Client: What surface of the target does the binder cover?

Consultant: On this bacterial thioesterase domain-containing protein, it covers an exposed strand edge and the neighbouring helices and loops. Everything here, structures and outcomes alike, is an unverified prediction from a structural model.

Client: These are the sequences.

Target: MKHTFEQKVYYSDTDAYGVVWHGSYLRWLEMGRVEYCEDLGLNLIELEKQDIVMPVTNMNIRYKASGRLNDIVVVDTWIRKITPVTVVFEQTIKNKDSGKLFIQAEFEVVAIRNNGSLHRRMPEVLKNAFEKVLSSCPV

Starting binder, an 83-residue minibinder: RRLTPEEIEAFLARRRARAQRFGYLGEVNIYVDGVNSPAGLAAFAAAAEETAEEAGLDLDDVTVHVDDRPPMTVRELLDEVRR

Structure prediction before any mutation:
């Protein structure tokens, strides 16, 4: 399963030369992961009330190229791997018109409590939601 | 159900505060290729600094990998480019 959204590059997303700030890419990547979870029925506010938050514990971001003012970027998000304790998201950001790759990223996420302590195993609500993704590929 | 933009921003703000308060639990690595000039390196360093600060990360906790250079922290890179 893949989540996709489009984002127009506005002035506030760019430096003085009309080139996208690196921080803008991080924000768009995070939006993609949030919306991916929402598509699985995970309401992040309700999870927080259940003492479940999902910080990133490993982040690898490769900046291949950058977009410019008025570009439309396509943000793609999918799960690469699920372990008993983590989920690994993989994401790309590309120019819509040319397909040029701007960003390739990988985010490892773990469940913790609001006080910062780790869940020893992934809470069942998360495991059930993410296992639906894997079961859609039976081979 | 989808979160509103306001709910998303509030959630992201709490997440940044959590990262600041509890520290980052793992590794943060930023890779960039094709940085061929001192001016390009300085521009990347400034961008990396802003990115780390917006994410609530300590500059000593973010490792940058610029072309074939030895890995270094964002703080170390900023110190180099600002000499």

How do they fit together?

Consultant: The binder's first strand and the loop before it pair with the target backbone from Thr57 to Tyr63. Its first helix lies against target Glu30, Leu44 and Glu48, and its second against Trp21 and His22.

Client: Taking the starting binder as the running best, should the F11Y/V32T candidate bind worse?

Consultant: No, it is predicted to bind far better and becomes the running best. Binder Tyr11 keeps the phenylalanine's contact with target Leu44 and adds Glu48, where a polar hydroxyl plausibly suits the charged surroundings. Binder Thr32 only grazes the target. Elsewhere, binder Arg1, Glu50 and Thr51 gain hydrogen bonds to target Asn43, His22 and Tyr63, respectively. Neither mutation can take sole credit.

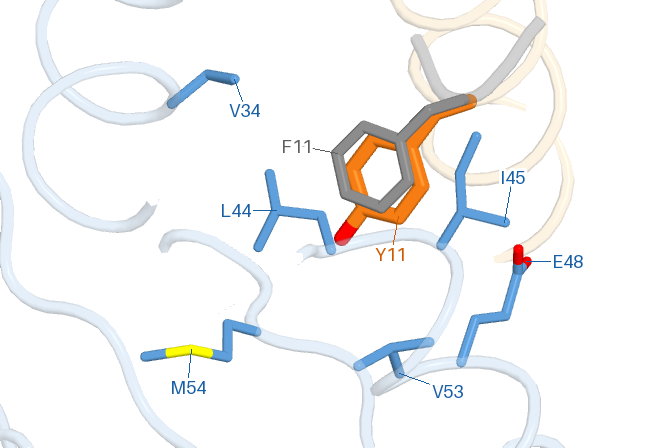
F11Y near target Leu44, Ile45 and Glu48, with the old side chain gray, the new one orange and target residues blue. Dashes in these pictures mark polar contacts in a single prediction; the text follows the consensus of the predictions, so the two can differ.

Client: Where does E50V stand relative to the running best?

Consultant: Far behind in predicted binding. Valine still touches target Trp21 but cannot make glutamate's hydrogen bonds to His22. Binder Glu54 also leaves target Gly23 and Leu26, so the branched side chain may unsettle how the second helix sits.

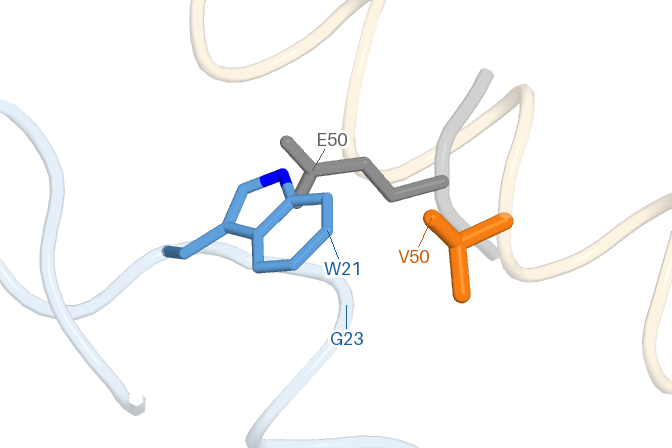
E50V near target Trp21 and Gly23, with the old binder laid onto the new pose.

Client: Would you keep L25S/N29A/E50Y or drop it?

Consultant: Drop it; predicted binding suffers. Binder Ser25 gives up leucine's packing on target Val56 and Thr57, and Ala29 loses hydrogen bonds to Asn60 and Ile61. Binder Tyr50 reaches target Gly23 and Leu26 but forfeits the bonds to His22. Frayed strand pairing may contribute.

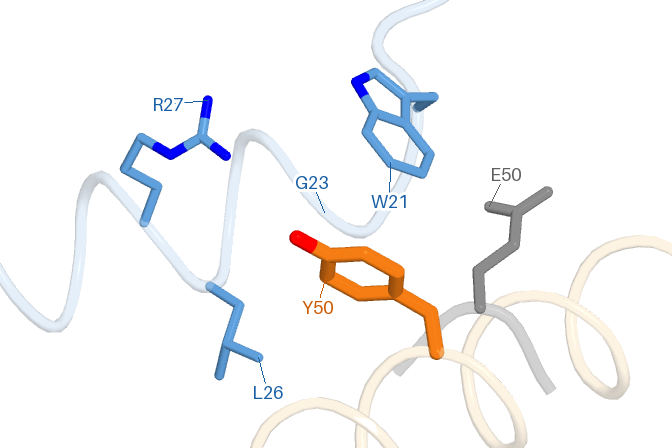
E50Y near target Trp21, Gly23 and Leu26, with the old binder laid onto the new pose.

Client: Does N29D/I30S/Y31R improve binding?

Consultant: No, the prediction is far worse, with no reliable placement. The original binder strand pairs with the target backbone, resting Ile30 on target Tyr63 and Tyr31 on Asn60 and Arg62. Serine removes hydrophobic bulk, and the new arginine might repel target Arg62.

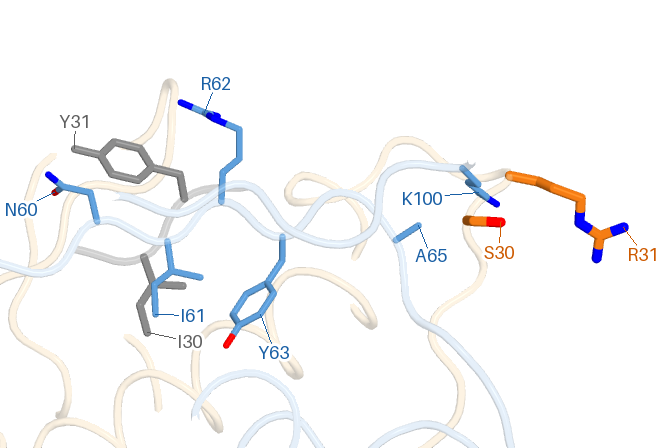
Y31R and I30S near target Asn60, Arg62 and Tyr63, with the variant laid onto the earlier pose.

Client: Should R1W/Y24V/E54K bind worse than the running best?

Consultant: Yes, far worse in the model. Binder Trp1 swaps a hydrogen bond to target Asn43 for packing. The smaller binder Val24 keeps target Pro55 but loses Ile112, while Lys54 keeps Gly23 but loses Trp21 and Leu26. The thinner hydrophobic coverage is a plausible cause.

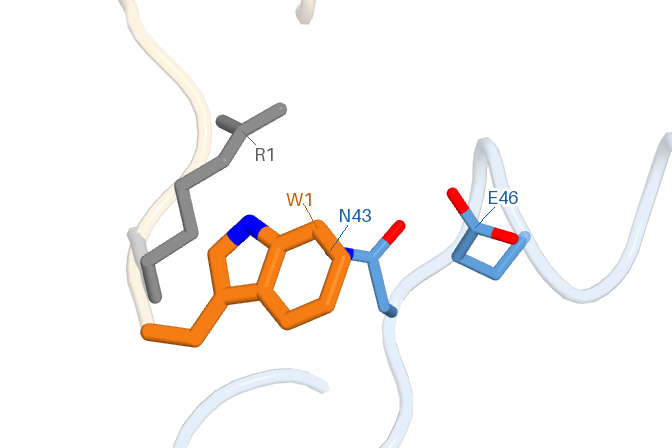
R1W near target Asn43 and Glu46.

Client: Where does R14Q/N29S/T51D stand?

Consultant: Far behind, by prediction, and without a trustworthy pose. Glutamine cannot keep binder Arg14's salt bridge to target Glu48. The other mutations replace binder Asn29 and Thr51, which hydrogen-bond to target Asn60 and Tyr63. Any of these changes could matter.

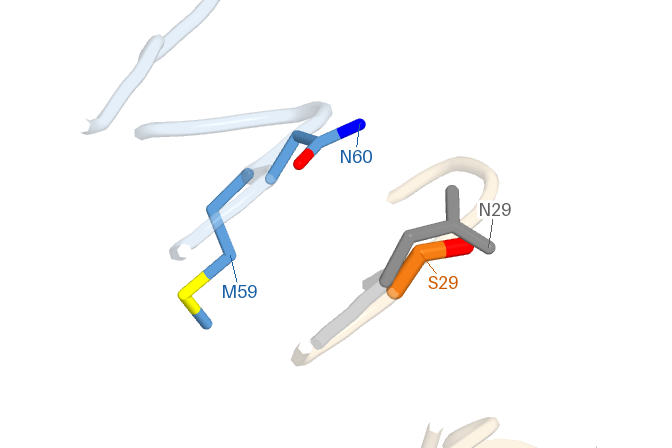
N29S near target Met59 and Asn60.

Client: Would you keep Y24F/E50A?

Consultant: Either way; predicted binding hardly shifts, so the running best stays. Binder Phe24 adds target Thr57 and Leu118 to the tyrosine's contacts. Binder Ala50 nestles against target Trp21 and His22 without hydrogen bonding. Either glutamate's bonds are dispensable when the replacement is small, or the phenylalanine compensates.

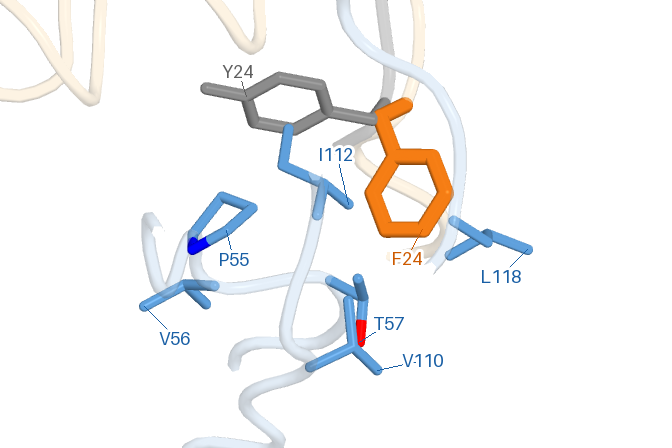
Y24F near target Pro55, Thr57, Ile112 and Leu118.

Client: Does L12A/E27R/E50R improve binding?

Consultant: No, it is expected to bind far worse. Binder Ala12 scarcely reaches target Glu30, where leucine packs. Binder Arg27 loses backbone bonds to target Thr57 and Asn58, and Arg50 loses the His22 bonds and only brushes Trp21. Both helices and the strand pairing appear to loosen.

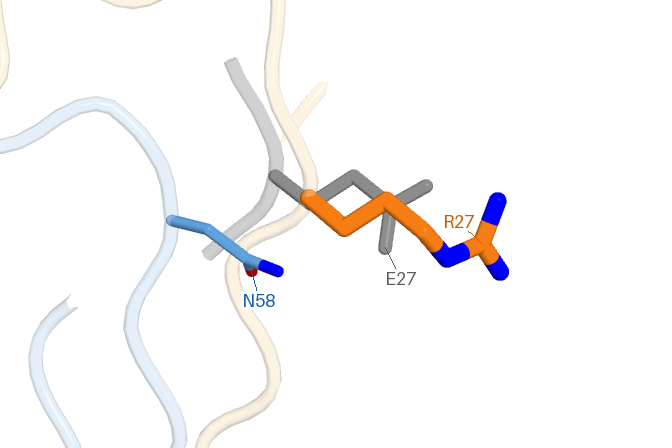
E27R near target Asn58.

Client: Should Y24K/T51D bind worse?

Consultant: Yes, much worse by prediction, with no dependable pose. Binder Tyr24 packs on target Pro55 and Ile112, and Thr51 on Leu26. Both mutations bring charge to hydrophobic surfaces, where shedding water is probably costly.

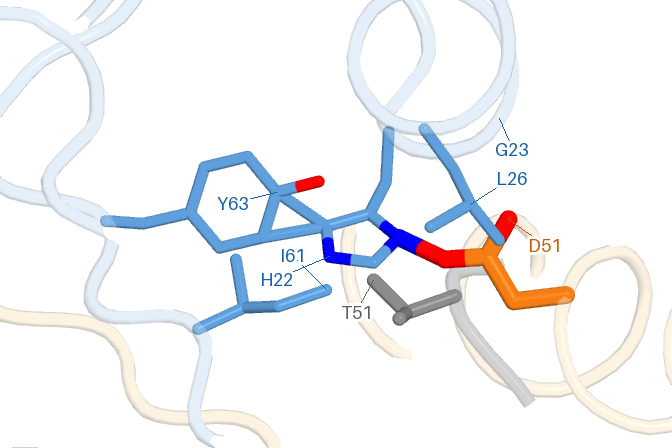
T51D near target His22, Leu26 and Tyr63.

Client: Where does I30F stand?

Consultant: Far behind in the model, which cannot place it confidently. Binder Ile30 packs on target Tyr63. Phenylalanine is hydrophobic too, so its large, rigid ring is probably the difficulty beside the paired strands.

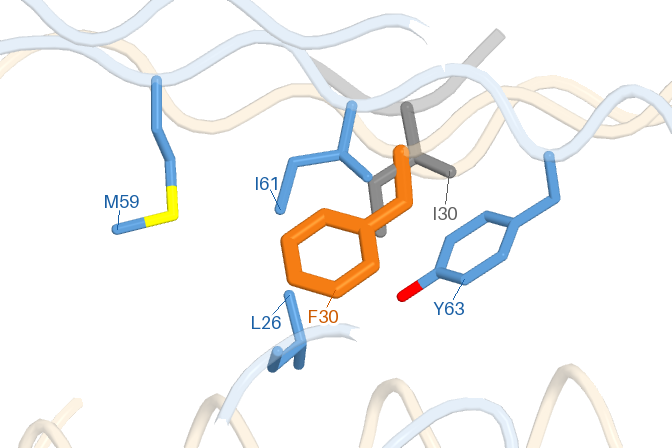
I30F near target Leu26, Met59, Ile61 and Tyr63.

Client: Would you keep E50Y alone?

Consultant: Drop it; predicted binding falls. The ring touches target Trp21, Gly23 and Leu26, but the His22 hydrogen bonds go. Binder Thr51 also loses its bond to target Tyr63, and Glu54 leaves Gly23. The added bulk seems to displace useful neighbours.

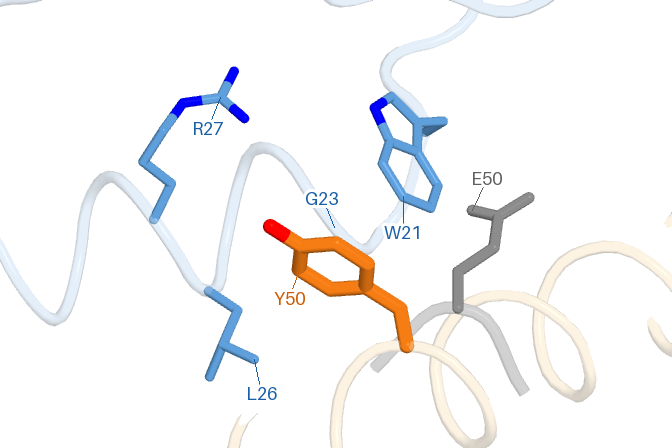
E50Y near target Trp21, Gly23 and Leu26, with the old binder laid onto the new pose.

Client: Does R2G/Y31H/E50L improve binding?

Consultant: No, the computed outcome is far worse, and the pose is uncertain. Glycine cannot form binder Arg2's salt bridges to target Glu38 and Asp39. Histidine offers target Asn60 and Arg62 a smaller ring, and leucine's side chain cannot hydrogen-bond to His22. The blame cannot be divided.

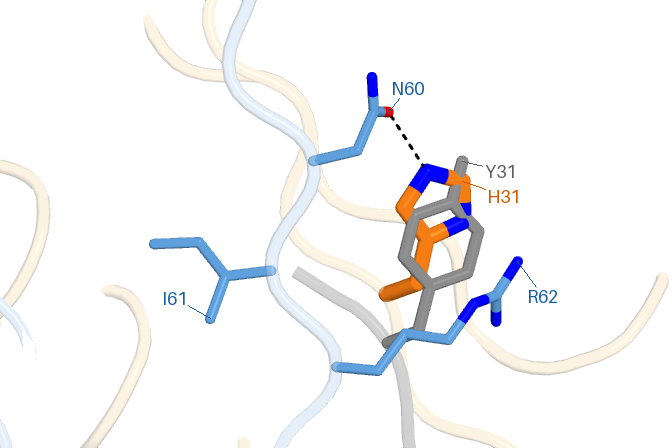
Y31H near target Asn60, Ile61 and Arg62.

Client: Should L25F/E27M/E50L bind worse?

Consultant: Yes, it is predicted to be far worse, with no convincing placement. Binder Leu25 and Glu27 lie along target Val56 to Met59, and Glu50 bonds to His22. All the replacements are hydrophobic, which suggests that greasiness alone is no substitute for fit.

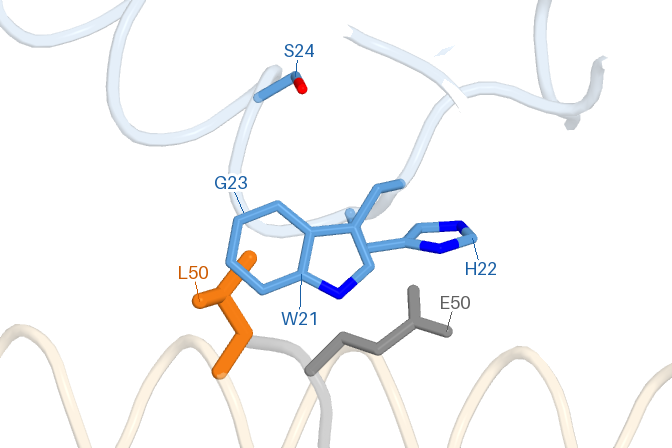
E50L near target Trp21, His22 and Gly23, with the variant laid onto the earlier pose.

Client: Where does E54D stand?

Consultant: Behind in predicted binding. Binder Glu54 lies across target Trp21, Gly23 and Leu26, whereas aspartate reaches only Leu26. The charge is unchanged, so length appears to matter.

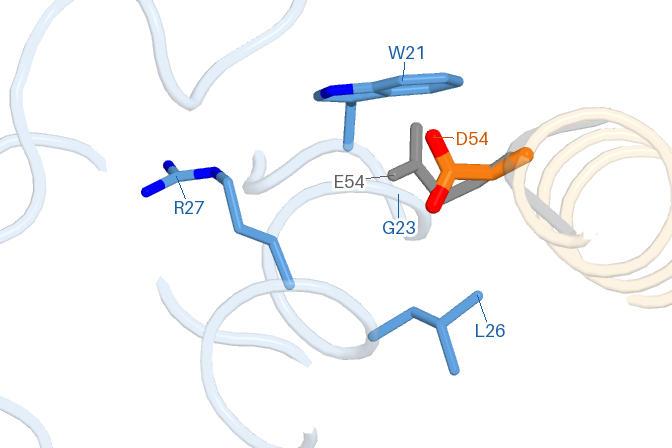
E54D near target Trp21, Gly23, Leu26 and Arg27.

Client: Would you keep Y24F/D33T?

Consultant: Either way; modelled binding is about level, and the running best stays. Binder Phe24 keeps target Ile112 and trades Pro55 for Gly116 and Leu118. Binder Thr33 loses aspartate's salt bridges to target Arg62 and Lys64, which may therefore be worth little or be offset by new packing.

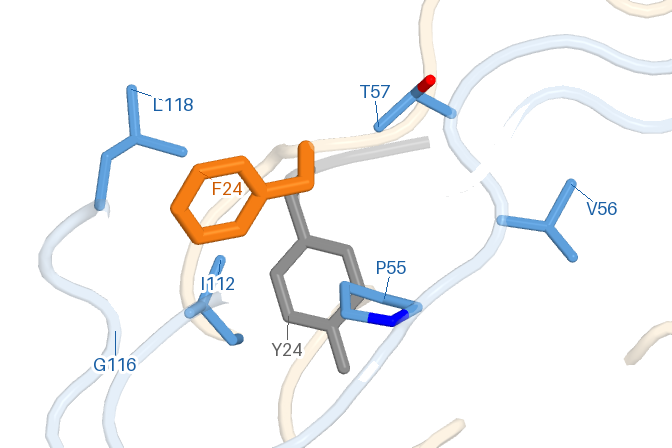
Y24F near target Pro55, Ile112, Gly116 and Leu118.

Client: Does R2A/E27A/A47V improve binding?

Consultant: No, predicted binding is worse. Binder Ala2 loses the salt bridges to target Glu38 and Asp39. Binder Ala27 keeps its backbone bonds, and Val47 adds target Tyr63 to its His22 contact. The lost charge pairing is the visible cost, though crowding by valine is also possible.

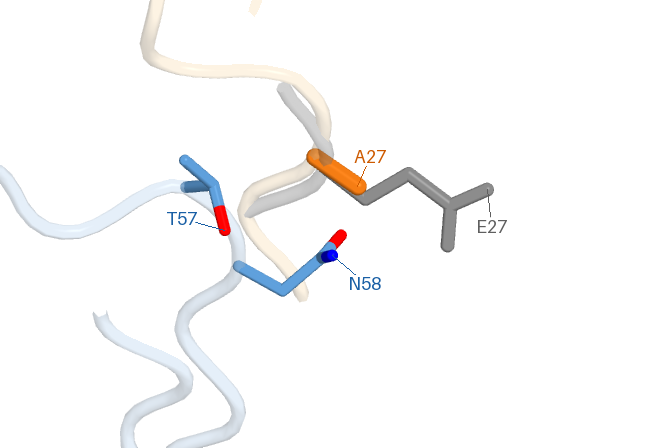
E27A near target Thr57 and Asn58.

Client: Should I30L bind worse?

Consultant: No, it is predicted to bind better and becomes the running best. Binder Leu30 retains target Tyr63 and adds Ile61, while binder Phe44 gains Tyr63 and Glu53 gains Trp21. Binder Arg1 loses its bond to target Asn43. Leucine branches farther from the backbone than isoleucine, and apparently fits better without phenylalanine's bulk.

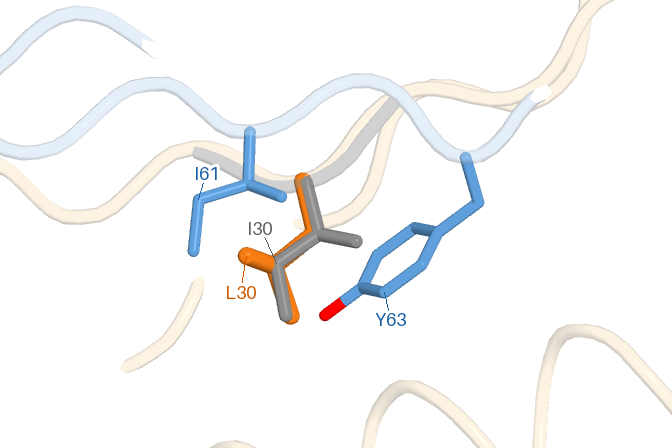
I30L near target Ile61 and Tyr63.

Client: Where does R15N/L57R/V64A stand?

Consultant: Ahead in predicted binding, so it becomes the running best. Binder Asn15 keeps target Pro55 but gives up Val53, Met54 and a salt bridge to Glu30. It also removes a positive charge near target Arg33, which may relieve repulsion. Binder positions 57 and 64 make no lasting target contact before or after, but could act through the fold, so the credit remains uncertain.

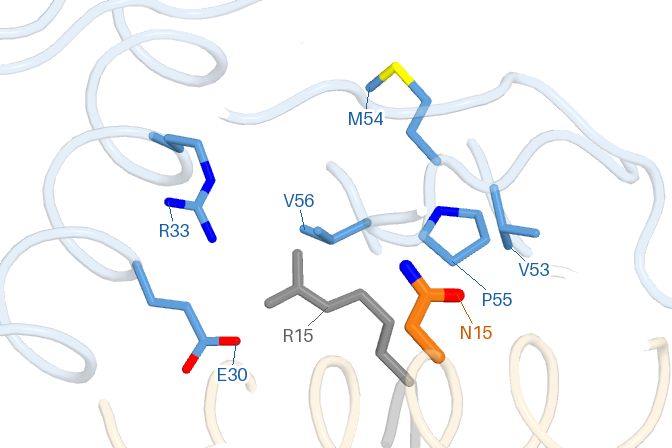
R15N near target Glu30, Arg33 and Pro55.

Client: Would you keep T51E?

Consultant: Drop it; predicted binding suffers greatly. Binder Thr51's hydrogen bond to target Tyr63 gives way to glutamate lying against His22, Leu26 and Ile61, probably burying a charge. Binder Glu50 also loses a bond to target His22, and Glu54 leaves Trp21 and Arg27.

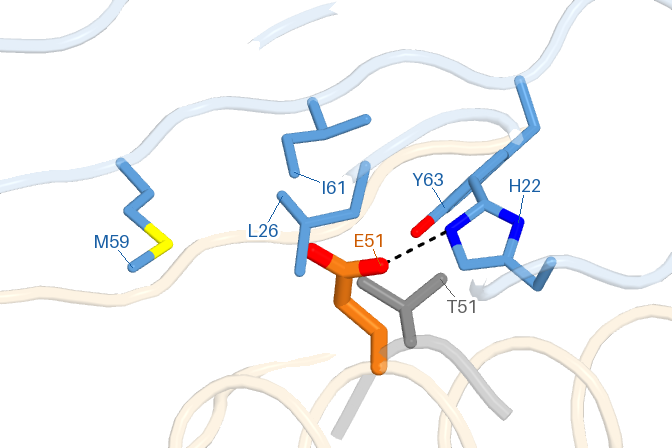
T51E near target His22, Leu26, Ile61 and Tyr63.

Client: Which design is best overall?

Consultant: The one carrying F11Y/R15N/I30L/V32T/L57R/V64A. It has a confidently modelled interface and is predicted to bind far better than the start.

Its sequence is: RRLTPEEIEAYLARNRARAQRFGYLGEVNLYTDGVNSPAGLAAFAAAAEETAEEAGRDLDDVTAHVDDRPPMTVRELLDEVRR

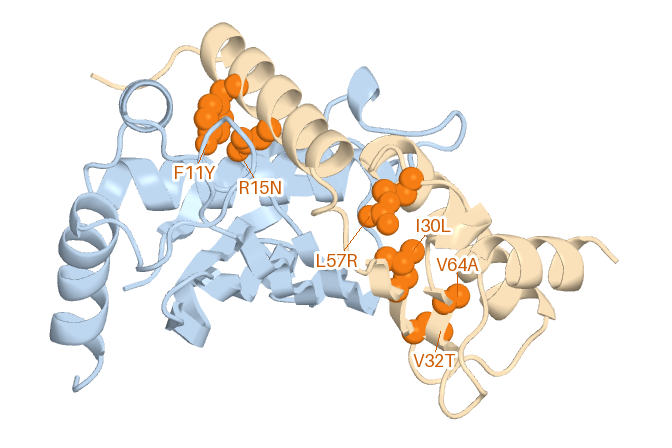
The whole final complex, with the target pale blue, the binder pale orange and side chains that differ from the start as orange spheres.

Client: What does this target want from a binder?

Consultant: The predictions favor backbone pairing along target Thr57 to Tyr63, supported by binder Asn29, a leucine at 30 against target Ile61 and Tyr63, and Tyr31 over target Asn60 and Arg62. They favor an aromatic ring at binder position 24, against target Ile112 and Leu118.

On the binder's second helix, they favor small, uncharged Thr51 beside target Tyr63, and Glu54 long enough to span target Trp21, Gly23 and Leu26. Binder position 50 suits glutamate bonded to target His22, though alanine passes alongside Y24F.

Toward the binder's N-terminus, the best design sets Tyr11 on target Leu44 and Glu48, arginines opposite target Glu38 and Glu48, and neutral Asn15 near target Arg33, although these choices are not tested singly.

The predictions argue against phenylalanine at binder position 30, valine or tyrosine at 50, an acidic side chain at 51 and a shortened one at 54. Extra contacts seem to help only when the strand pairing and neighbouring packing stay intact.